Fitting a nanobody around a glutamate

A glutamate on one helix of the target sat in the middle of this binding site, with phenylalanines and a leucine from the starting nanobody gathered around it. The target was a formylmethanofuran dehydrogenase subunit E domain-containing protein from a Candidatus Bathyarchaeota archaeon. All structures and binding outcomes here are computational predictions, not experimental measurements.

Target sequence: MLISKFEETINPELLRVLRKARDFHGHMGPFLVIGVRAGLTGLRRLNVERGDLNLHATVWLKYSVPLSCIVDGVQISTGCTYGNKRLAVKDSDEIRVRIESRDGQVDIALHEATLNNLKLQVLGRKVCESELERLAYEIASIDEFELFKIQSGSCTTPISSR

Starting nanobody: QVQLVESGGGLVQAGGSLRLSCAASGRTDDIFAVGWFRQAQGKEREFVATIFWFLKHPYYTNSVKGRFTISRDDATNTVYLQMNSLKPEDTAIYYCAALVVFAGSPNRDEKEYDYWGQGTQVTVSS

Predicted starting complex, target first:
Amino acid sequence: MLISKFEETINPELLRVLRKARDFHGHMGPFLVIGVRAGLTGLRRLNVERGDLNLHATVWLKYSVPLSCIVDGVQISTGCTYGNKRLAVKDSDEIRVRIESRDGQVDIALHEATLNNLKLQVLGRKVCESELERLAYEIASIDEFELFKIQSGSCTTPISSR
Amino acid sequence: QVQLVESGGGLVQAGGSLRLSCAASGRTDDIFAVGWFRQAQGKEREFVATIFWFLKHPYYTNSVKGRFTISRDDATNTVYLQMNSLKPEDTAIYYCAALVVFAGSPNRDEKEYDYWGQGTQVTVSS
């Protein structure tokens, strides 16, 4: 009941990836969806396909559940994984995802207000599975520019002057 | 089932302010979003603002951005629309609506909303 209207109205590509992510991860949570959407945003902004061998992903976060669930979402959406060595996770107080291709890079972070509200809902208290799923659906429904702060860096590393 | 009761409408001069309230009762645990829509005399009902129930993420139609603020009080399950810098073109019947089946969208389309209040008149003079 709760998911049927969602499946009828959500972007079909996003739904397909979310289903794969849920199957891999074991449940549908808001941080998993953040990871999926960050990866897809990166691919679209760089105009590259999932699994491109030139893609690399870096995730900055405190490596702890539930925040670390972002990593699974990024892996599934981008095809950059620990196993194929195209994904790195770095310890940080900041949550940020970088997707890199041959031609450029994009940094993706949550707006502070959205991140703070999400933390209030899920950290430091018991959260049931249905509540996590509802939060995940809200995250899936927020417009990209309202959900993410996106910064593109098309410049390569500075080439030695001359 | 969800019941919605609007209040706070009235007559105000241009440049003034009003705060509309939408009190939700019944199965409020089923709510995903609450939105405000308005209908001016002889016009189609149009989207004004909506707020996601849990994250409280708001959306606004362009003509009210910066003037209207939507918010939610967790303790009373009441959604507010603070309307500042009111203009004569804001004159309309304002309806609150609740979406109880998640639509996977920013919730701007009135056809996505399942329960509706009776409406409250807002009239902005001169």

Numbering runs sequentially along each chain, without an antibody scheme. The glutamate was the target's E138, flanked by R134, L135, Y137, S141 and I142. The binder's CDR2 covered this stretch, CDR1 approached R134, and CDR3 reached a second helix carrying the target's K5, F6 and T9. Each design was made from the best one so far, the baseline, and compared with it.

In this model, F54R/V101D appeared to improve binding. In CDR2, F54 had rested against the target's R134, L135 and E138. Arginine kept those contacts and added salt bridges to E131 and E138 and a backbone hydrogen bond with Q121, despite lying near the positive R134. In CDR3, V101 had touched the target's K5, whereas aspartate only grazed R134. The salt bridges are a plausible explanation, but neither mutation was tested alone. The pair became the baseline.

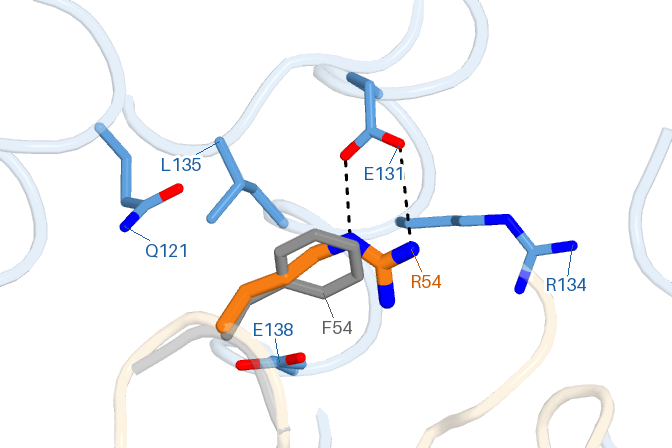
F54R, with the old side chain in gray, the new one in orange, and target residues Q121, E131, R134, L135 and E138 in blue. These views use one predicted model apiece and draw its polar contacts as dashes; only those that persist from model to model count as bonds in the text.

The predicted affinity with D29S was level with the baseline. This CDR1 position only brushed the target's R134, as either aspartate or serine. Elsewhere, the binder's D30 gained a backbone hydrogen bond to R134, and its R108 lost a salt bridge to the target's D143.

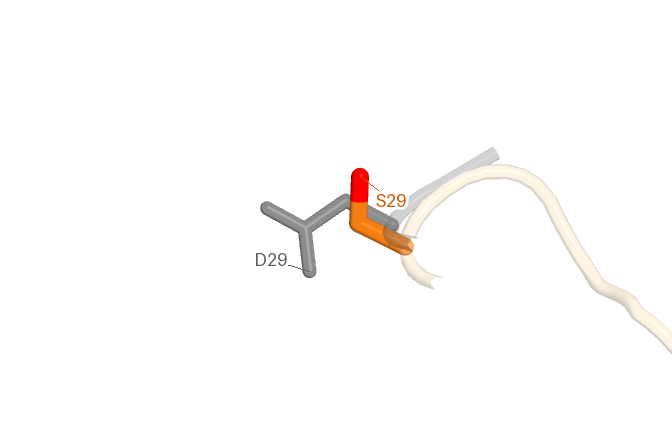
D29S, with no target residue close enough to draw.

For D29T, computed binding was essentially unchanged. Threonine made the same glancing contact with the target's R134, suggesting that position 29 did not need its charge.

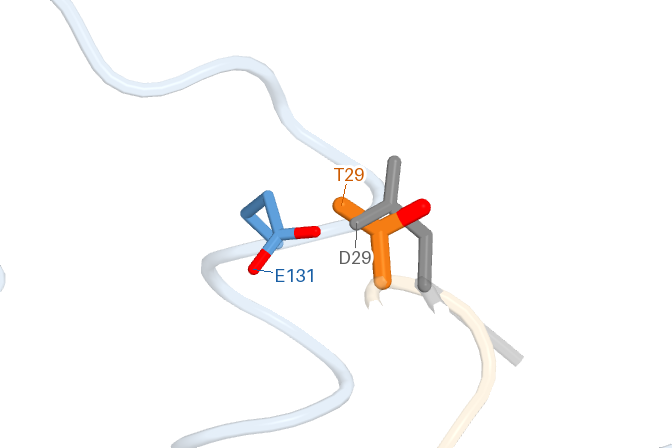
D29T with the target's E131.

A103K/G104P seemed to leave the modelled binder no better or worse. In CDR3, A103 had leaned on the target's K5, while lysine skimmed T9 and S141. Proline, which lacks a backbone NH, replaced glycine's hydrogen bond to T9 with packing against T9 and I10. The binder's D101 also gained a salt bridge to K5, so gains and losses may have cancelled.

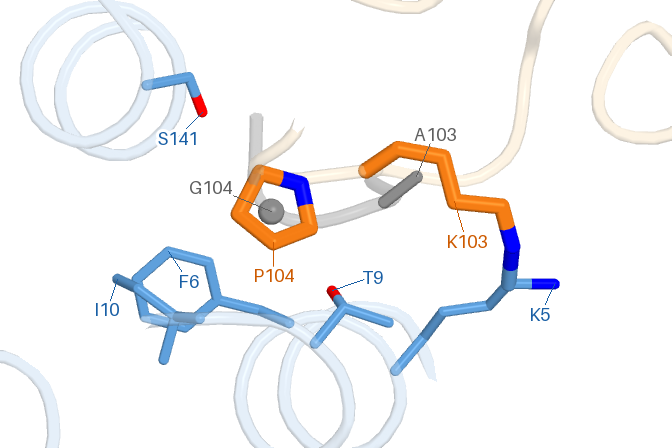
A103K/G104P with the target's K5, F6, T9, I10 and S141.

F102V brought no real change in predicted affinity. This CDR3 phenylalanine had lain against the target's F6, Y137 and S141. Valine lost S141 but kept the other two, reached L2 and formed a hydrogen bond between its backbone and that of F6, perhaps making up for the missing ring.

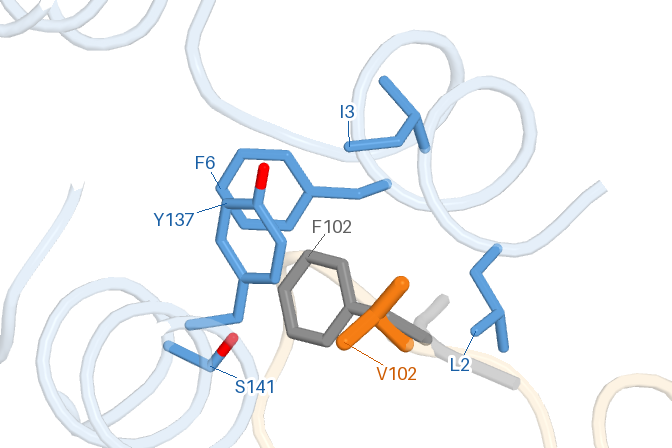
F102V with the target's L2, I3, F6, Y137 and S141.

With F52W, computed binding was far weaker than the baseline's. F52, in CDR2, had sat against the target's E138, S141 and I142. The tryptophan version could not be placed reliably, so its contacts are unknown, but the larger ring may have crowded this spot.

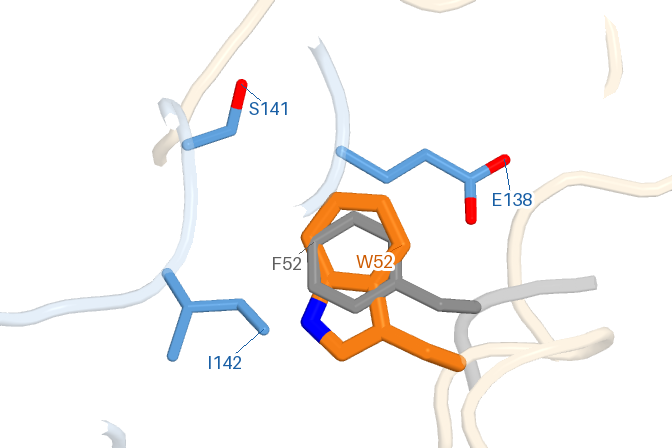
F52W with the target's E138, S141 and I142.

In the model, F52D appeared to make binding much worse. It too gave no trustworthy complex. Aspartate would remove the hydrophobic contact with the target's I142 and put a negative charge beside E138, both likely penalties.

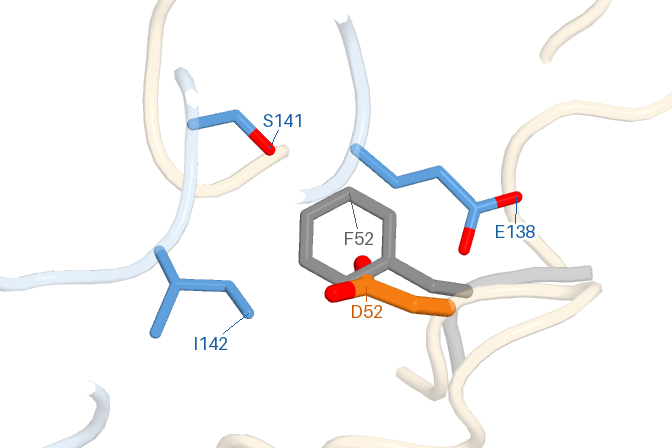
F52D with the target's E138, S141 and I142.

Predicted affinity with L55F fell steeply. This CDR2 leucine had nestled among the target's N117, L118, L135, E138 and I139, with backbone hydrogen bonds to N117 and E138. Phenylalanine kept those bonds and reached T114 and I142, but no longer packed against E138. The contacts alone do not explain so large a drop, though a flat ring may fit this hollow less well than a branched chain.

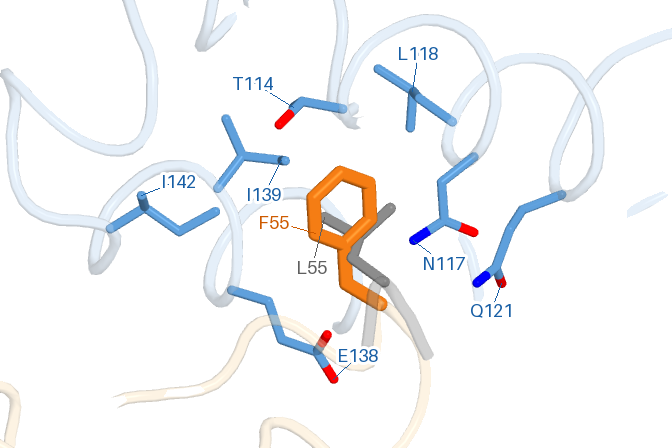
L55F with the target's T114, N117, L118, Q121, E138, I139 and I142.

For S105A, computed binding stayed about the same. The CDR3 serine had only skirted the target's T9 and S141, and alanine settled against S141. The hydroxyl apparently contributed little.

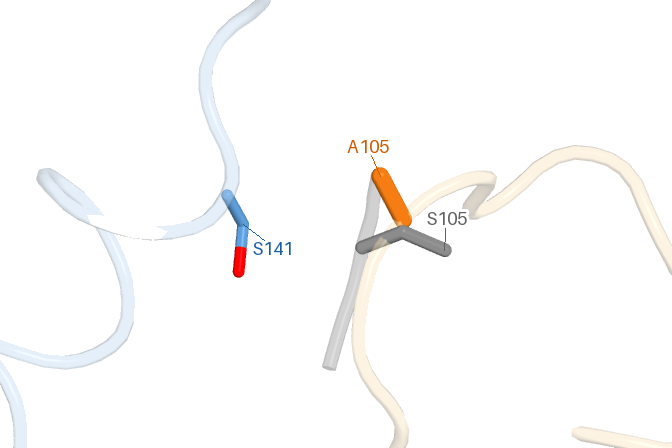
S105A with the target's S141.

E112D appeared neither to help nor to harm modelled binding. Both acids at this CDR3 position made a backbone hydrogen bond to the target's K5, which may explain why side-chain length mattered little. The binder's F102 lost contact with the target's Y137 at no evident cost.

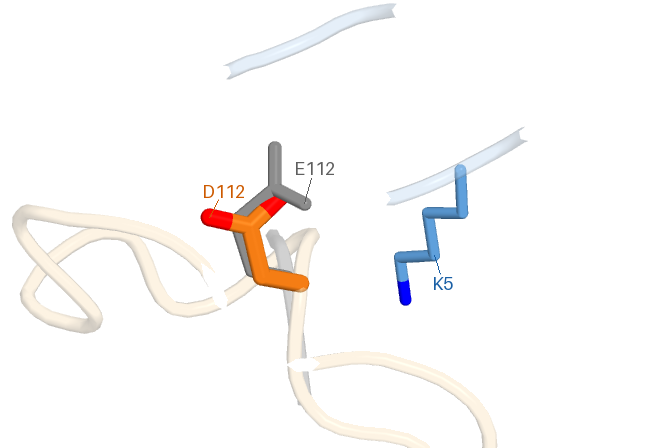
E112D with the target's K5.

F32K caused a large decline in predicted affinity. In CDR1, F32 had covered the target's Y137 and E138, and with lysine the model found no dependable arrangement. A positive charge might seem suited to E138, but a flexible, charged chain probably could not replace the ring's broad surface.

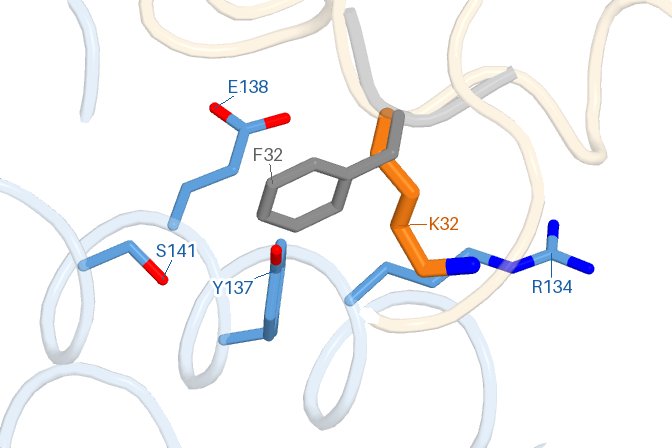
F32K with the target's R134, Y137, E138 and S141.

With G104W, computed binding weakened. Tryptophan gave up glycine's backbone hydrogen bond to the target's T9, spread across F6, T9, I10 and S141, and hydrogen bonded to S141, while the binder's F102 lost its own S141 contact. Since the earlier proline design also lacked the T9 bond and held level, bulk seems the likelier problem.

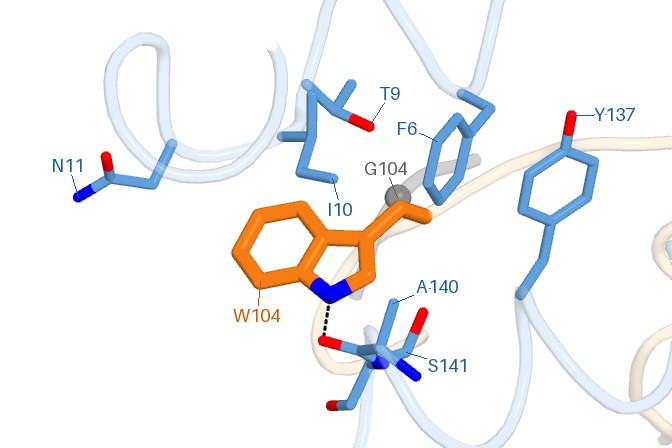
G104W with the target's F6, T9, I10, Y137 and S141.

In this model, D30L/A103S appeared to leave binding much as it was. Leucine replaced a CDR1 salt bridge to the target's R134 with a faint touch, and serine lost alanine's contact with K5. The binder's G104 hydrogen bond and R108 salt bridge also disappeared. The contacts do not explain why these losses cost so little.

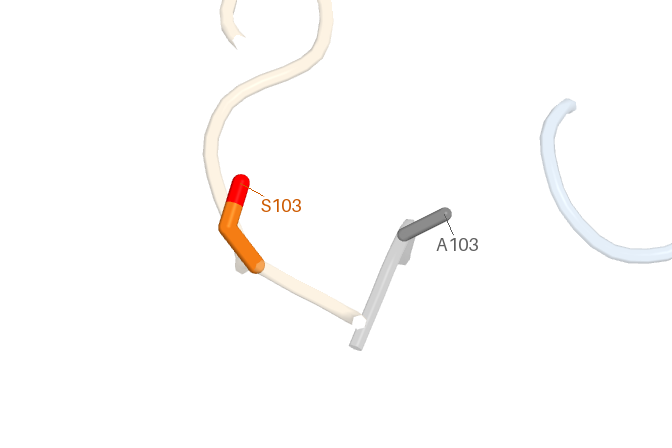
A103S, with the old binder laid onto the new pose and no target residue close enough to draw.

The predicted affinity with L55Y was far below the baseline's. Leucine's fit among the target's L118, L135 and I139 gave way to a complex the model could not settle on. Together with L55F, this suggested that the hollow does not suit aromatic rings.

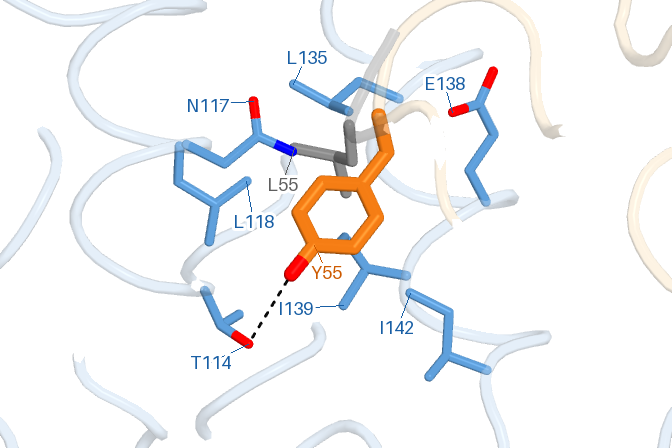
L55Y with the target's T114, N117, L118, L135, E138, I139 and I142.

For F52L, computed binding improved. Leucine kept the target's E138 and I142 but let go of S141, which the binder's F32 picked up. The binder's F102 shifted from S141 to R134 and gained a backbone hydrogen bond with F6, while L55 stopped packing against N117. A smaller residue that was still hydrophobic may have let the loops seat better. F52L joined F54R/V101D in the baseline.

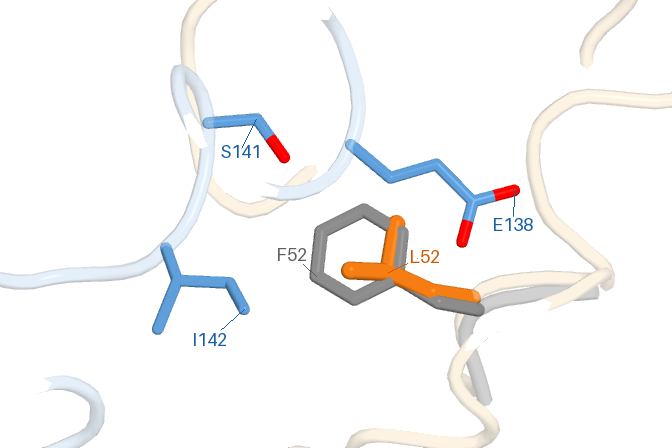
F52L with the target's E138, S141 and I142.

On this baseline, F102V appeared to make the modelled binder worse. Phenylalanine had touched the target's F6, R134 and Y137 and held the backbone hydrogen bond with F6. Valine touched only L2 and F6, and the binder's D114 lost a salt bridge to K5. Earlier, the same mutation had gained the F6 bond and kept Y137. Here it lost both, which may explain the different result.

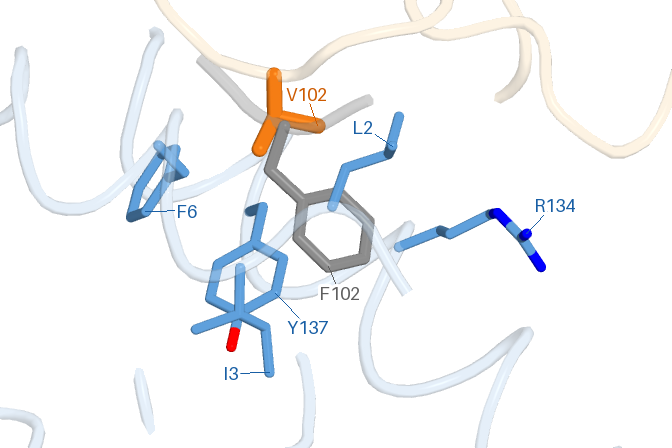
F102V with the target's L2, I3, F6, R134 and Y137.

Predicted affinity with F32G dropped sharply. The ring had spanned the target's Y137, E138 and S141, whereas glycine hardly reached E138, and the binder's Y59 lost its packing against the target's E146. As with lysine, losing the aromatic surface was the likely cause.

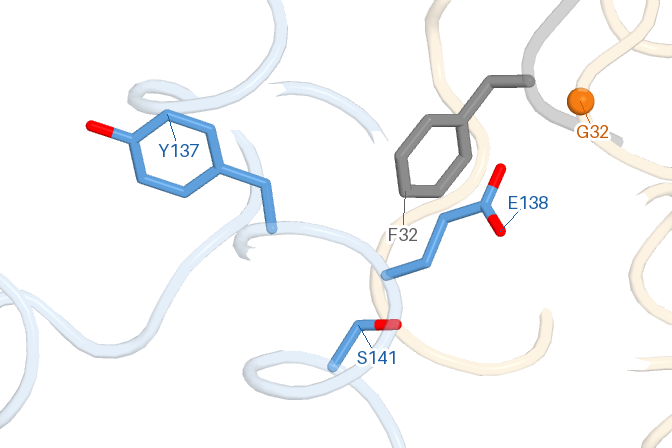
F32G with the target's Y137, E138 and S141.

With N107S, computed binding was stronger than the baseline's. Neither residue at this CDR3 position made lasting contact with the target, although the binder's nearby S105 now rested on the target's T9. An effect on loop shape is possible, but the contacts do not establish it. The mutation was kept.

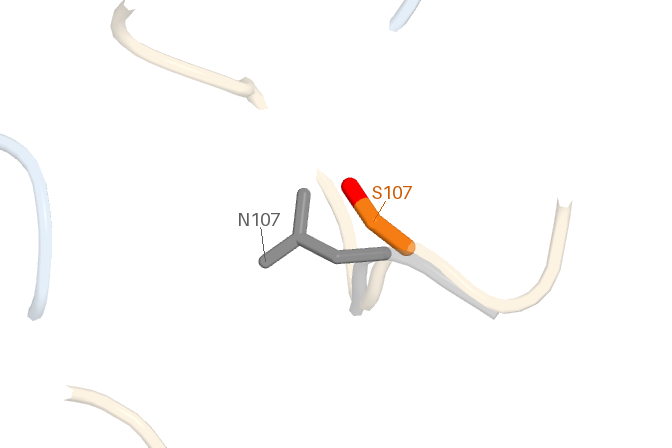
N107S, with no target residue close enough to draw.

The best design overall was F52L/F54R/V101D/N107S, with a confidently modelled interface and far better predicted binding than the starting nanobody.

Final nanobody: QVQLVESGGGLVQAGGSLRLSCAASGRTDDIFAVGWFRQAQGKEREFVATILWRLKHPYYTNSVKGRFTISRDDATNTVYLQMNSLKPEDTAIYYCAALVDFAGSPSRDEKEYDYWGQGTQVTVSS

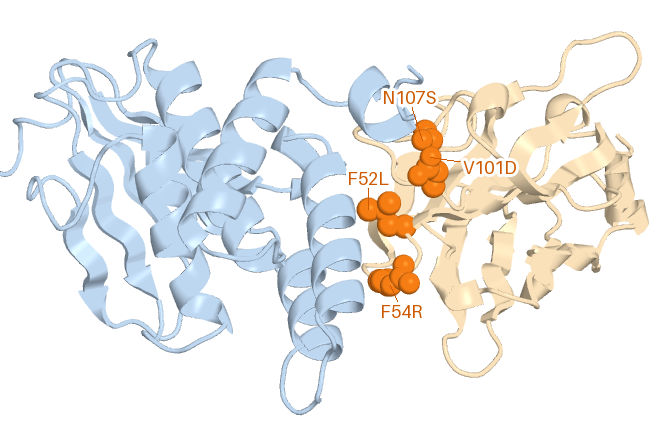
The whole final complex, with the target in pale blue, the binder in pale orange and the side chains that differ from the start as orange spheres.

For this target, the predictions favored closely fitted hydrophobic side chains around E138: leucine at binder position 52 against I142, leucine at 55 among L118, L135 and I139, and phenylalanine at 32 over Y137. Once L52 was present, they also preferred phenylalanine to valine at 102, against F6 and Y137. Arginine at 54 complemented E131 and E138, though its benefit was seen only together with the binder's D101. The binder's H57 and Y59 hydrogen bonded to the target's E146 and D143 respectively, but were never varied.

Binder positions 29, 30, 103, 105 and 112 tolerated the changes tried, and serine was favored over asparagine at 107. The predictions argued against tryptophan or aspartate at 52, aromatic rings at 55, lysine or glycine at 32, and tryptophan at 104. Around this glutamate, they favored the right size and shape over extra bulk.